The site on this target, a transferase family hexapeptide repeat protein from Solirubrobacter, posed a problem of mixed chemistry. Arginines and glutamates lay among aromatic rings and small hydrophobic patches, so a partner had to cover nonpolar surface while accommodating the charges beside it. The candidate was an 88-residue minibinder. All structures and binding outcomes here were computed, and none was tested experimentally.

Target sequence: MFNRRRVSKGPEARVHPTARIEVARGARVVLGRGAVLGPDARISALGGTVKVGAGARLGERVIVVSHAGVEIGEGALIGDWSAIEGAAPTFADPERPIAEQPQTRALVRIGAGATVGVHAVIGAGATIPAGASVAPYAVVRDATSRS

Starting binder sequence: MEYRFNILSEKILSILNKDTKDAVQFELDKDGKVIEVQTRFKGKEPKTYKLKGDQDEELSKIVDDETLSLIKEFTEDYMNGTLKIKID

Modelled complex:
């Protein structure tokens, strides 16, 4: 079992022993130089590429789910317990369970040097500008990602 | 109390108490059974619990009755589609 071609780790990248990385067929994870995944962090690359920029840090128990890509810029800090969603369920058919609704799948971009506070949710299609700060416990969504 | 309900993936749901900042994050199997819970409770170390048997009995030892009820209600809405809970 040596399918490490779907995960690329740059020099000095640090993946905590309890972190989990899942990479589906056709997806990729790229960890830049000195990128850090904290304890119990999860990356699920189910489509597209999850790119963690050089020196970026995912805190403890951060969840990243990608269906259309997730880009985390250089030096970005993702606070503990925060989630980056690559897909949002729609609620278009009230006769169907939420789990069976079509999903909006869109790239999430977190700019270089951005700071995401603890327990935040960054939804599909959202872009956090470089250097911006997302407050703890915030839910940030692209205005058009849920209809 | 006010809660934030989020769907983090097709199998991971979360509930945040907006007043206390207590939170649970839980993973469902394909049948909607809770197989993992991660907790972040004020004054306690965050913990991960893997559930193996009777989930109601195991959950009652991890979360209070109100939170257990919310987990079950959110899961029911998610799996079976009444859409009674507002998802953030």
């Amino acid at each position: 079992m040596f399918n490490r071609r779907r995960v690329s780790k740059g020099p000095e990248a640090r993946v905590h022993p309890t972190a989990r990385i899942e990479v589906a067929r056709g997806a990729r994870v790229v960890l830049g130089r000195g990128a850090v995944l904290g304890p119990d962090a999860r990356i699920s690359a189910l489509g597209g590429t999850v790119k963690v920029g050089a020196g970026a840090r995912l805190g403890e128990r951060v969840i990243v789910v990608s269906h259309a890509g997730v880009e985390i810029g250089e030096g970005a800090l993702i606070g503990d317990w925060s989630a980056i969603e690559g897909a949002a369920p729609t609620f278009a058919d009230p006769e169907r369970p939420i789990a069976e609704q079509p999903q909006t799948r869109a790239l999430v971009r977190i700019g270089a040097g951005a700071t995401v506070g603890v327990h935040a949710v960054i939804g599909a299609g959202a872009t956090i500008p470089a250097g911006a700060s997302v407050a703890p416990y915030a839910v940030v969504r692209d205005a058009t990602s849920r209809s | 109390m006010e809660y934030r309900f989020n769907i983090l993936s097709e199998k991971i749901l979360s509930i945040l108490n907006k007043d206390t900042k207590d939170a649970v994050q839980f993973e469902l199997d394909k049948d909607g059974k809770v197989i993992e819970v991660q907790t972040r409770f004020k004054g306690k170390e965050p913990k991960t619990y893997k559930l193996k048997g009777d989930q109601d009995e195991e959950l009652s030892k991890i979360v209070d009755d109100e939170t257990l009820s919310l987990i079950k209600e959110f899961t029911e809405d998610y799996m079976n589609g009444t859409l009674k809970i507002k998802i953030d």

Each trial mutated the incumbent, the best binder up to that point.

## Trial 1: positions 4, 10 and 27

In p.Arg4Leu/p.Glu10Tyr/p.Glu27Ala, the binder gave up three charged residues. Arg4, in strand 1, had hydrogen-bonded to target His119 and to the backbone of His119 and Tyr137, while resting on Val139. Glu10, in a loop, and Glu27, in strand 3, had formed salt bridges with target Arg105 and Arg42, respectively. The combination was predicted to impair binding severely and was dropped. No reliable complex emerged. Lost polar pairing was a plausible cause, though no single mutation could be blamed.

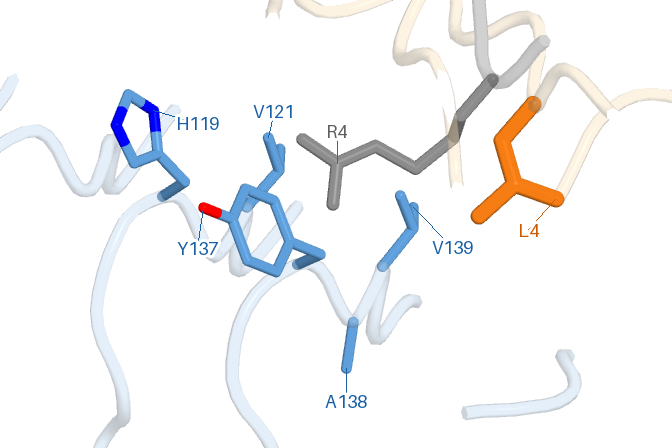
The p.Arg4Leu site with target His119, Tyr137 and Val139, showing the old side chain in gray, the new one in orange and target residues in blue. Dashes in these pictures mark polar contacts in a single prediction; the discussion ignores those that don't recur across predictions.

## Trial 2: position 77

The mutation p.Asp77Gln neutralized a helix 2 residue that only grazed target Ile98. Carrying it, the binder formed a predicted interaction that roughly matched the incumbent's, so the incumbent stayed. Gln77 brushed target Pro97 and Ile98, probably too lightly for its charge or length to matter.

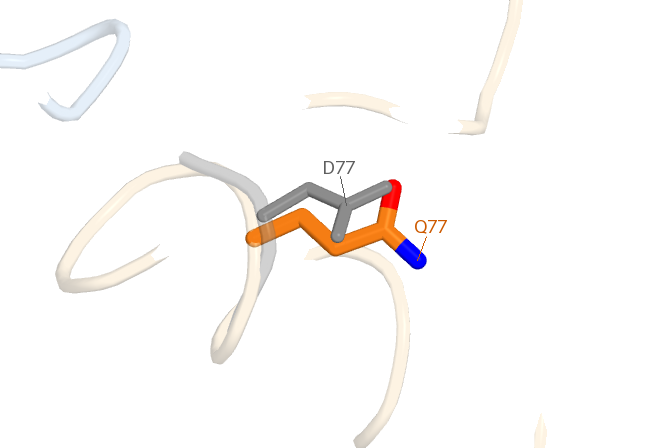
The p.Asp77Gln site, with no target residue near enough to be drawn.

## Trial 3: position 4

With p.Arg4Glu, the charge was reversed on the binder residue that bonded to target His119 and Tyr137. The modelling indicated that this strongly disfavored complex formation, and it was rejected. The binder could not be placed with confidence. Glutamate is shorter than arginine and cannot donate hydrogen bonds to backbone carbonyls, which suggested that the site needed arginine's reach and donor groups.

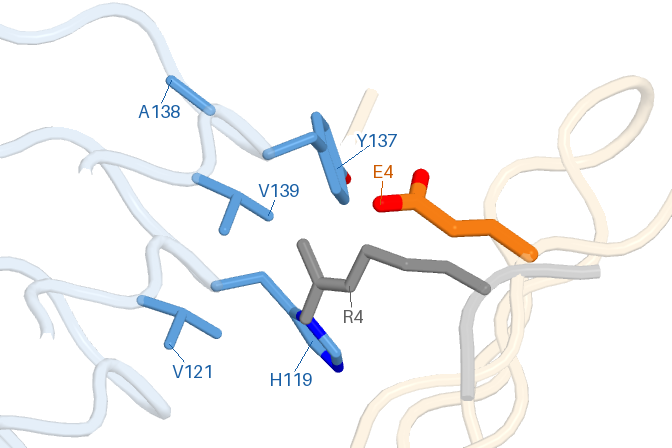
The p.Arg4Glu site with target His119, Tyr137 and Val139.

## Trial 4: position 88

The mutation p.Asp88Trp replaced the binder's terminal residue, whose backbone hydrogen-bonded to target Arg141 and Arg146. It was worth a look because it impaired predicted binding, and it was not kept. Trp88 held the bond to Arg141 but lost the one to Arg146. A bulky indole may have fitted poorly in these polar surroundings.

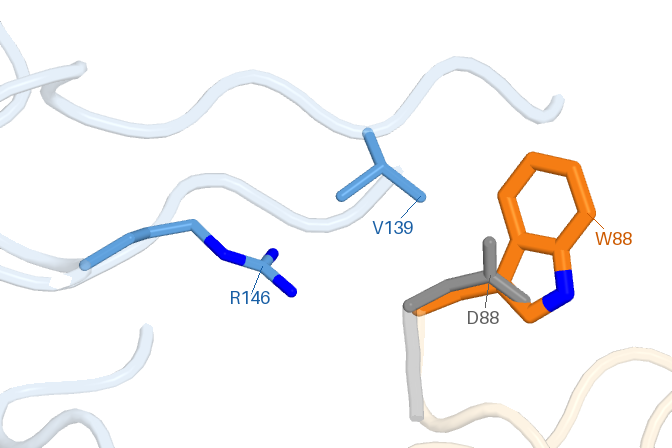
The p.Asp88Trp site with target Val139 and Arg146.

## Trial 5: position 87

In p.Ile87Met, the affected loop residue had leaned on target Phe91 and bonded through its backbone to Arg146. The mutant's computed interaction was far weaker than the incumbent's, and it was discarded. No dependable binding arrangement was found. Branched isoleucine may have steadied the binder's tail better than flexible methionine, but the contacts did not explain so large an effect.

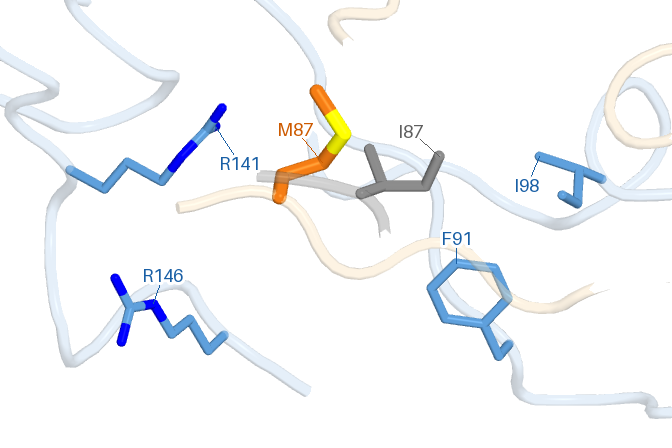
The p.Ile87Met site with target Phe91, Ile98, Arg141 and Arg146.

## Trial 6: positions 25, 77 and 88

The set p.Gln25Asn/p.Asp77Gln/p.Asp88Gln shortened one binder side chain and neutralized two others. Gln25, in strand 3, had lain against target Ile63, Asp77 had skimmed Ile98, and the Asp88 backbone had bonded to Arg141 and Arg146. Together the mutations were predicted to favor complex formation, and this variant became the incumbent.

Asn25 now lay against target Trp81, Gln77 still skimmed Ile98, and Gln88 kept only the Arg141 bond. Since p.Asp77Gln alone had been neutral, the other mutations were likelier contributors, although they could not be separated. Losing the Arg146 bond was evidently tolerable, so that loss alone probably did not explain the Trp88 result.

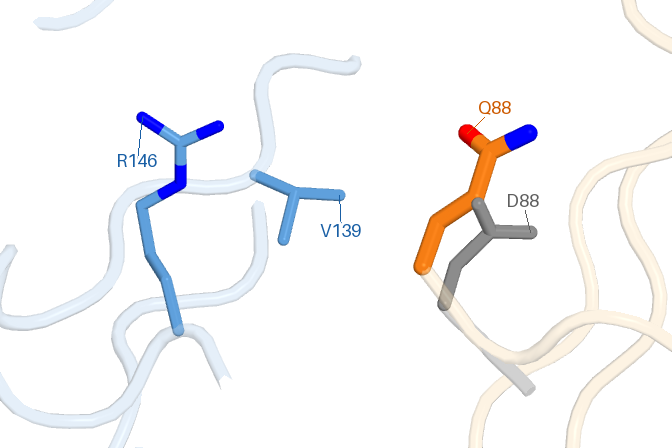
The p.Asp88Gln site with target Val139 and Arg146.

## Trial 7: positions 4, 77 and 81

With p.Arg4His/p.Gln77Ile/p.Gly81Tyr, the binder exchanged the arginine bonded to target His119 and Tyr137, the glutamine near target Ile98, and a loop glycine at the fringe of target Arg96, Pro97 and Ile98. Predicted binding fell sharply, and the set was abandoned. The complex could not be modelled reliably. Histidine's short reach fitted the earlier Arg4 results, but replacing glycine with tyrosine might also have strained the loop.

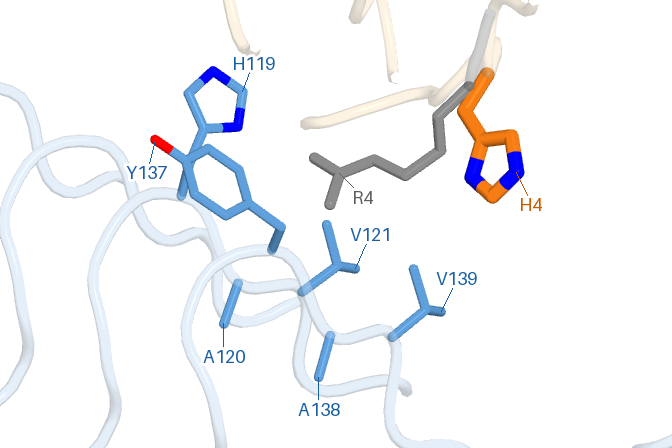
The p.Arg4His variant laid onto the earlier design's pose, with target His119, Tyr137 and Val139.

## Trial 8: position 12

The mutation p.Ile12Trp enlarged a strand 2 residue that sat against target Ile63. Carrying it, the binder formed a much weaker predicted interaction than the incumbent did, and it was set aside. Trp12 met target Arg42 in place of Ile63, while binder Lys50 came near the similarly positive target Arg20. The indole was probably too large to preserve the snug aliphatic contact.

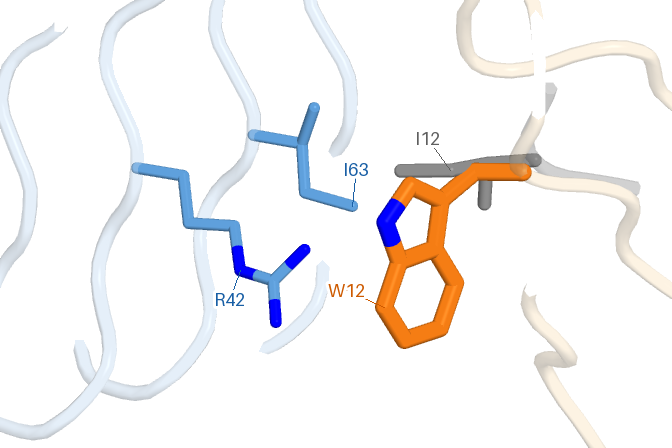
The p.Ile12Trp site with target Arg42 and Ile63.

## Trial 9: position 36

In p.Glu36Gln, an amide replaced the strand 4 carboxylate that formed salt bridges with target Arg20 and Arg42. This was computed to disfavor complex formation heavily, so Glu36 stayed. No trustworthy pose remained. Because glutamine nearly matches glutamate in size and shape, the negative charge appeared to be what these arginines required.

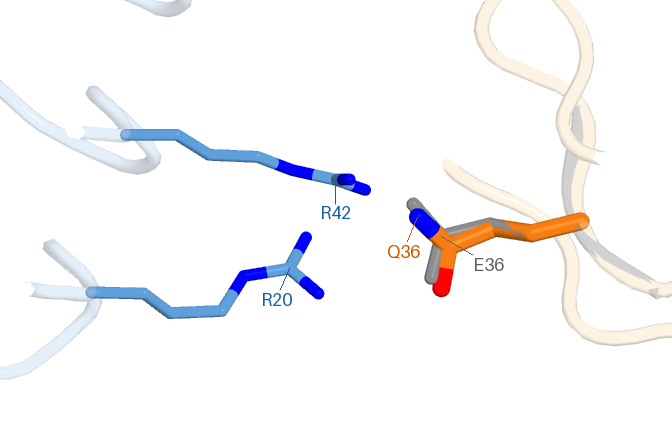
The p.Glu36Gln variant laid onto the earlier design's pose, with target Arg20 and Arg42.

## Trial 10: position 10

The mutation p.Glu10Ile made a binder loop residue hydrophobic. In the incumbent, Glu10 hydrogen-bonded to target His67 and rested against Gln103. The change merited attention because it impaired predicted binding, and it was not adopted. Ile10 made only glancing contact with target Ala99 and Gln103, and binder Lys50 again approached target Arg20. Isoleucine had apparently surrendered a hydrogen bond without gaining useful packing.

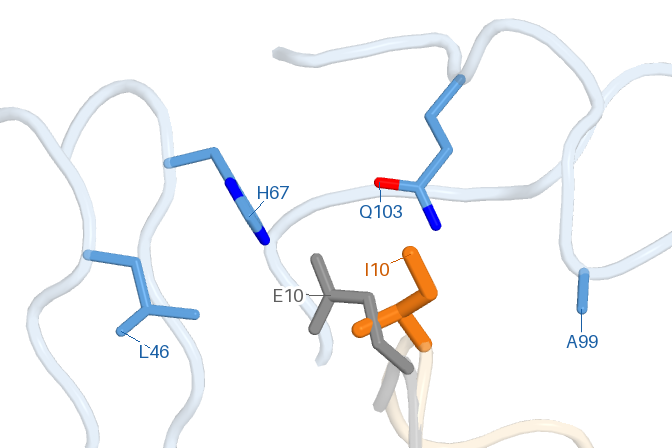
The p.Glu10Ile site with target Leu46, His67, Ala99 and Gln103.

## Trial 11: positions 4, 10 and 16

The set p.Arg4Pro/p.Glu10Phe/p.Leu16Tyr altered the binder's hydrogen-bonding residues at target His119, Tyr137 and His67, along with a strand 2 leucine that covered His119 and Tyr137. The predicted interaction was far weaker than the incumbent's, which was retained. The binder's placement became uncertain. Losing Arg4 or Glu10 had already been costly in single mutants, and proline can also disrupt a strand, so little could be inferred about Tyr16.

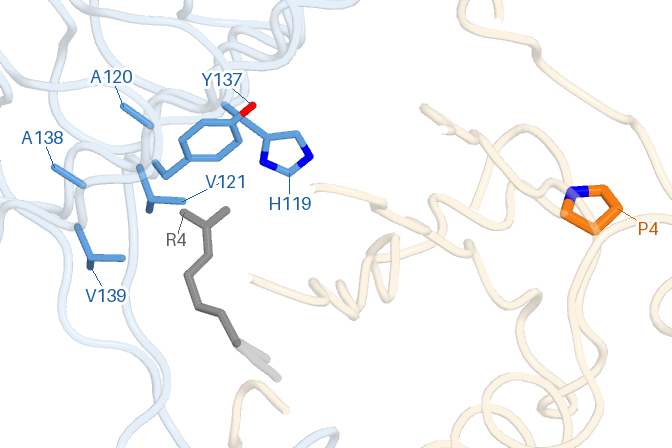
The p.Arg4Pro variant laid onto the earlier design's pose, with target His119, Tyr137 and Val139.

## Trial 12: positions 12, 21 and 82

In p.Ile12Leu/p.Lys21Glu/p.Thr82Ser, binder Ile12 had contacted target Ile63, Lys21 in strand 3 had lain along target Tyr137, and the loop residue Thr82 had hydrogen-bonded to the backbone of target Pro94. The trio was expected to disfavor complex formation strongly and went no further. It yielded no credible complex. Charge reversal beside the tyrosine was the most drastic change, but the subtler two could not be cleared.

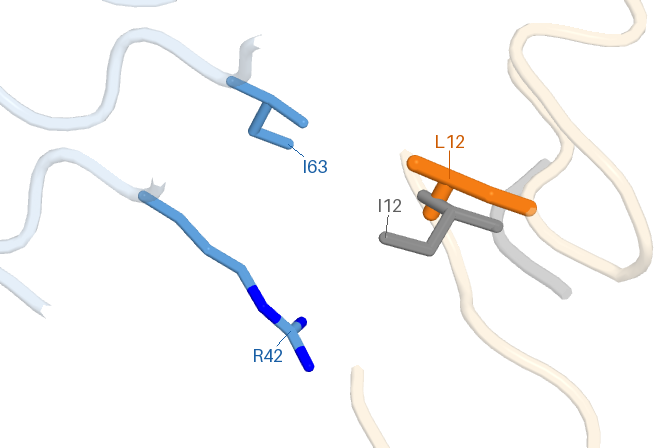
The p.Ile12Leu site with target Arg42 and Ile63.

## Trial 13: position 46

The mutation p.Pro46Ser changed a loop proline that sat just within reach of target Glu60, Arg61 and Trp81. It was worth a look because it improved predicted binding, and it was carried forward in the new incumbent. Ser46 settled against target Arg61. A more flexible backbone and a small hydroxyl probably let the loop fit this partly charged patch more closely.

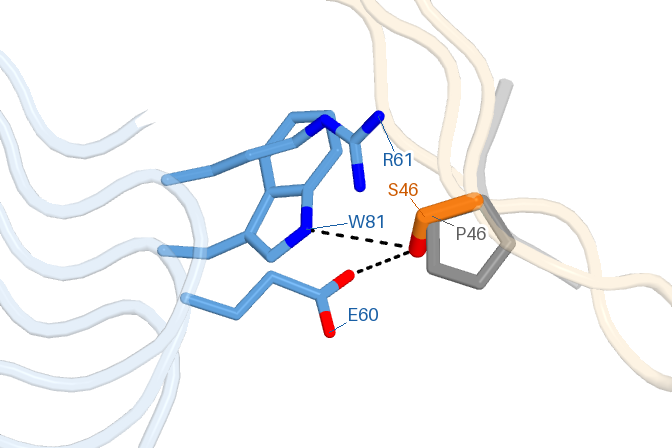
The p.Pro46Ser site with target Glu60, Arg61 and Trp81.

## Trial 14: position 83

With p.Leu83Gln, a polar side chain replaced the loop leucine resting on target Ile98. The binder's modelled interaction about equalled that of the incumbent, which kept its place. Gln83 turned to target Pro94, while binder Ile7 picked up contacts with target Pro89 and Ile98, possibly compensating for the leucine.

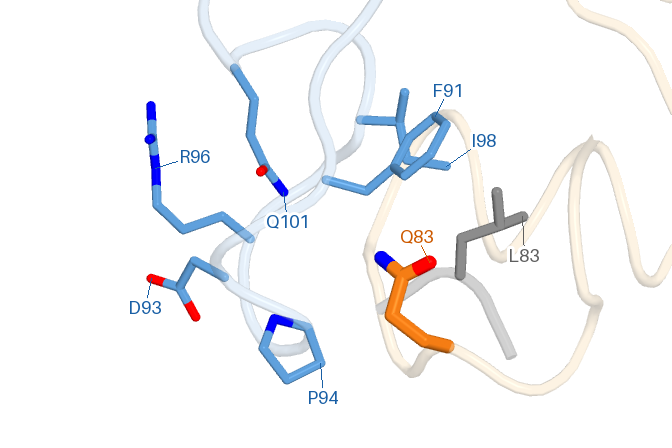
The p.Leu83Gln site with target Phe91, Pro94, Arg96 and Ile98.

## Trial 15: position 83

The mutation p.Leu83Asp put a negative charge in place of the same leucine beside target Ile98. It was predicted to leave complex formation essentially unaffected and was not retained. Asp83 also met target Pro94, and binder Ile7 again reached target Pro89 and Ile98. The repeated rearrangement suggested that position 83 need not be hydrophobic when another residue could cover Ile98.

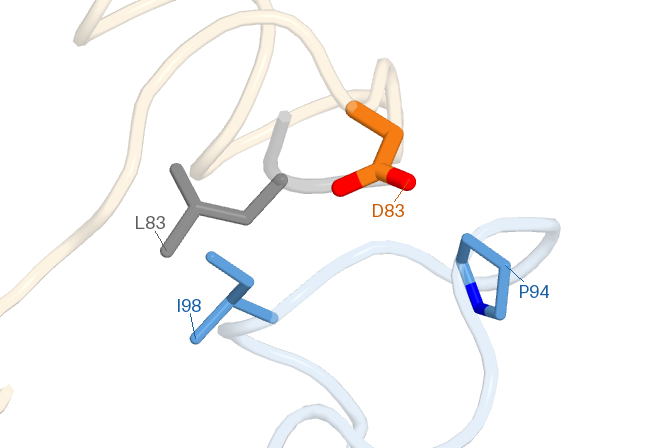
The p.Leu83Asp site with target Pro94 and Ile98.

## Trial 16: position 23

In p.Ala23Thr, a strand 3 residue touching target His119 acquired a hydroxyl and a methyl group. Predicted binding hardly moved, and Ala23 remained. Thr23 contacted target Trp81 and His119 and hydrogen-bonded to the latter, but binder Ser46 lost its contact with target Arg61. The gain and loss may have cancelled.

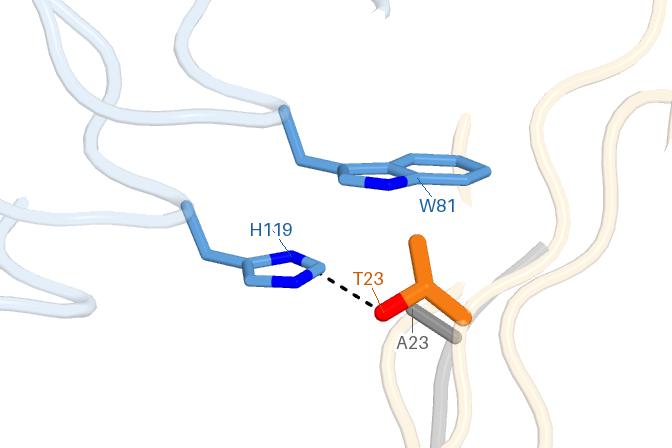
The p.Ala23Thr site with target Trp81 and His119.

## Trial 17: position 40

The mutation p.Arg40Asp shortened and reversed the charge of a strand 4 residue lying against target Trp81. Carrying it, the binder formed a stronger predicted interaction than the incumbent and replaced it. Binder Asp40 still touched Trp81, and now also contacted and hydrogen-bonded to target His119. A compact acceptor seemed to suit the histidine better than a long cation did.

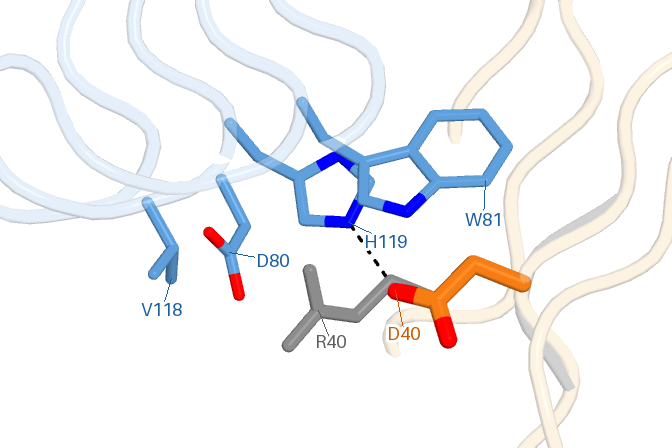
The p.Arg40Asp site with target Asp80, Trp81, Val118 and His119.

## Trial 18: positions 10, 21 and 82

The set p.Glu10Leu/p.Lys21Pro/p.Thr82Val made three binder residues nonpolar. Glu10 had bonded to target His67, Lys21 had lain along target Tyr137, and Thr82 had only brushed target Pro94. The changes were predicted to disfavor complex formation greatly and were rejected. No convincing pose resulted. The missing His67 bond and a proline within strand 3 were both plausible causes, though neither was isolated here.

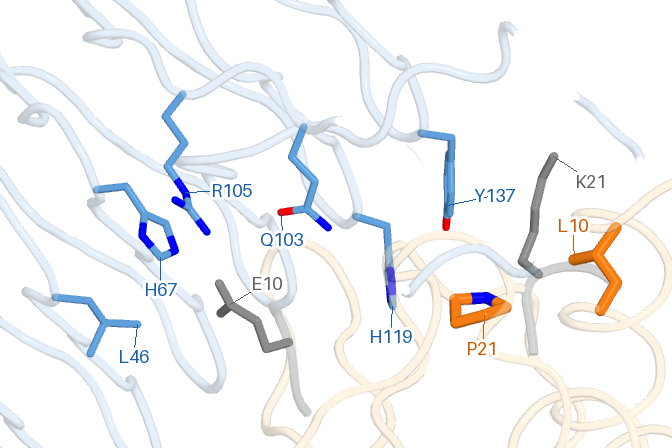
The p.Glu10Leu and p.Lys21Pro sites laid onto the earlier design's pose, with target His67, Gln103, His119 and Tyr137.

## The resulting binder

The best design came from trial 17 and carried p.Gln25Asn/p.Arg40Asp/p.Pro46Ser/p.Asp77Gln/p.Asp88Gln. Its interface was modelled with confidence, and its predicted binding was far better than that of the starting binder.

Final binder sequence: MEYRFNILSEKILSILNKDTKDAVNFELDKDGKVIEVQTDFKGKESKTYKLKGDQDEELSKIVDDETLSLIKEFTEQYMNGTLKIKIQ

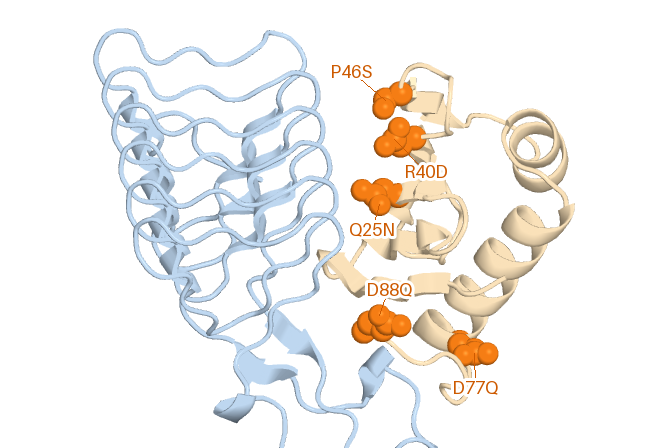
The whole final complex, with the target in pale blue, the binder in pale orange and side chains that differ from the start as orange spheres.

## What the target wanted

The predictions favored a long hydrogen-bond donor, binder Arg4, at the backbone of target His119 and Tyr137. They also favored a negative charge, binder Glu36, at target Arg20 and Arg42. Binder Glu27 paired with Arg42 too, though it was never tested alone. Position 10 was best served by glutamate bonding to target His67, and positions 12 and 87 by isoleucine, although Ile87 was not among the final model's main contacts.

Around target Trp81, the models preferred small polar side chains. Binder Asp40 bonded to target His119, and Ser46 ultimately bonded to target Glu60 and Trp81. Asn25 fitted this pattern, but its contribution was not isolated. Binder positions 23, 77 and 83 tolerated the single substitutions tried.

The predictions argued against replacing binder Arg4, neutralizing Glu36, making position 10 hydrophobic, or putting tryptophan at 12 or 88 or methionine at 87. Changing Lys21 also warranted caution, although that evidence came only from combined mutations.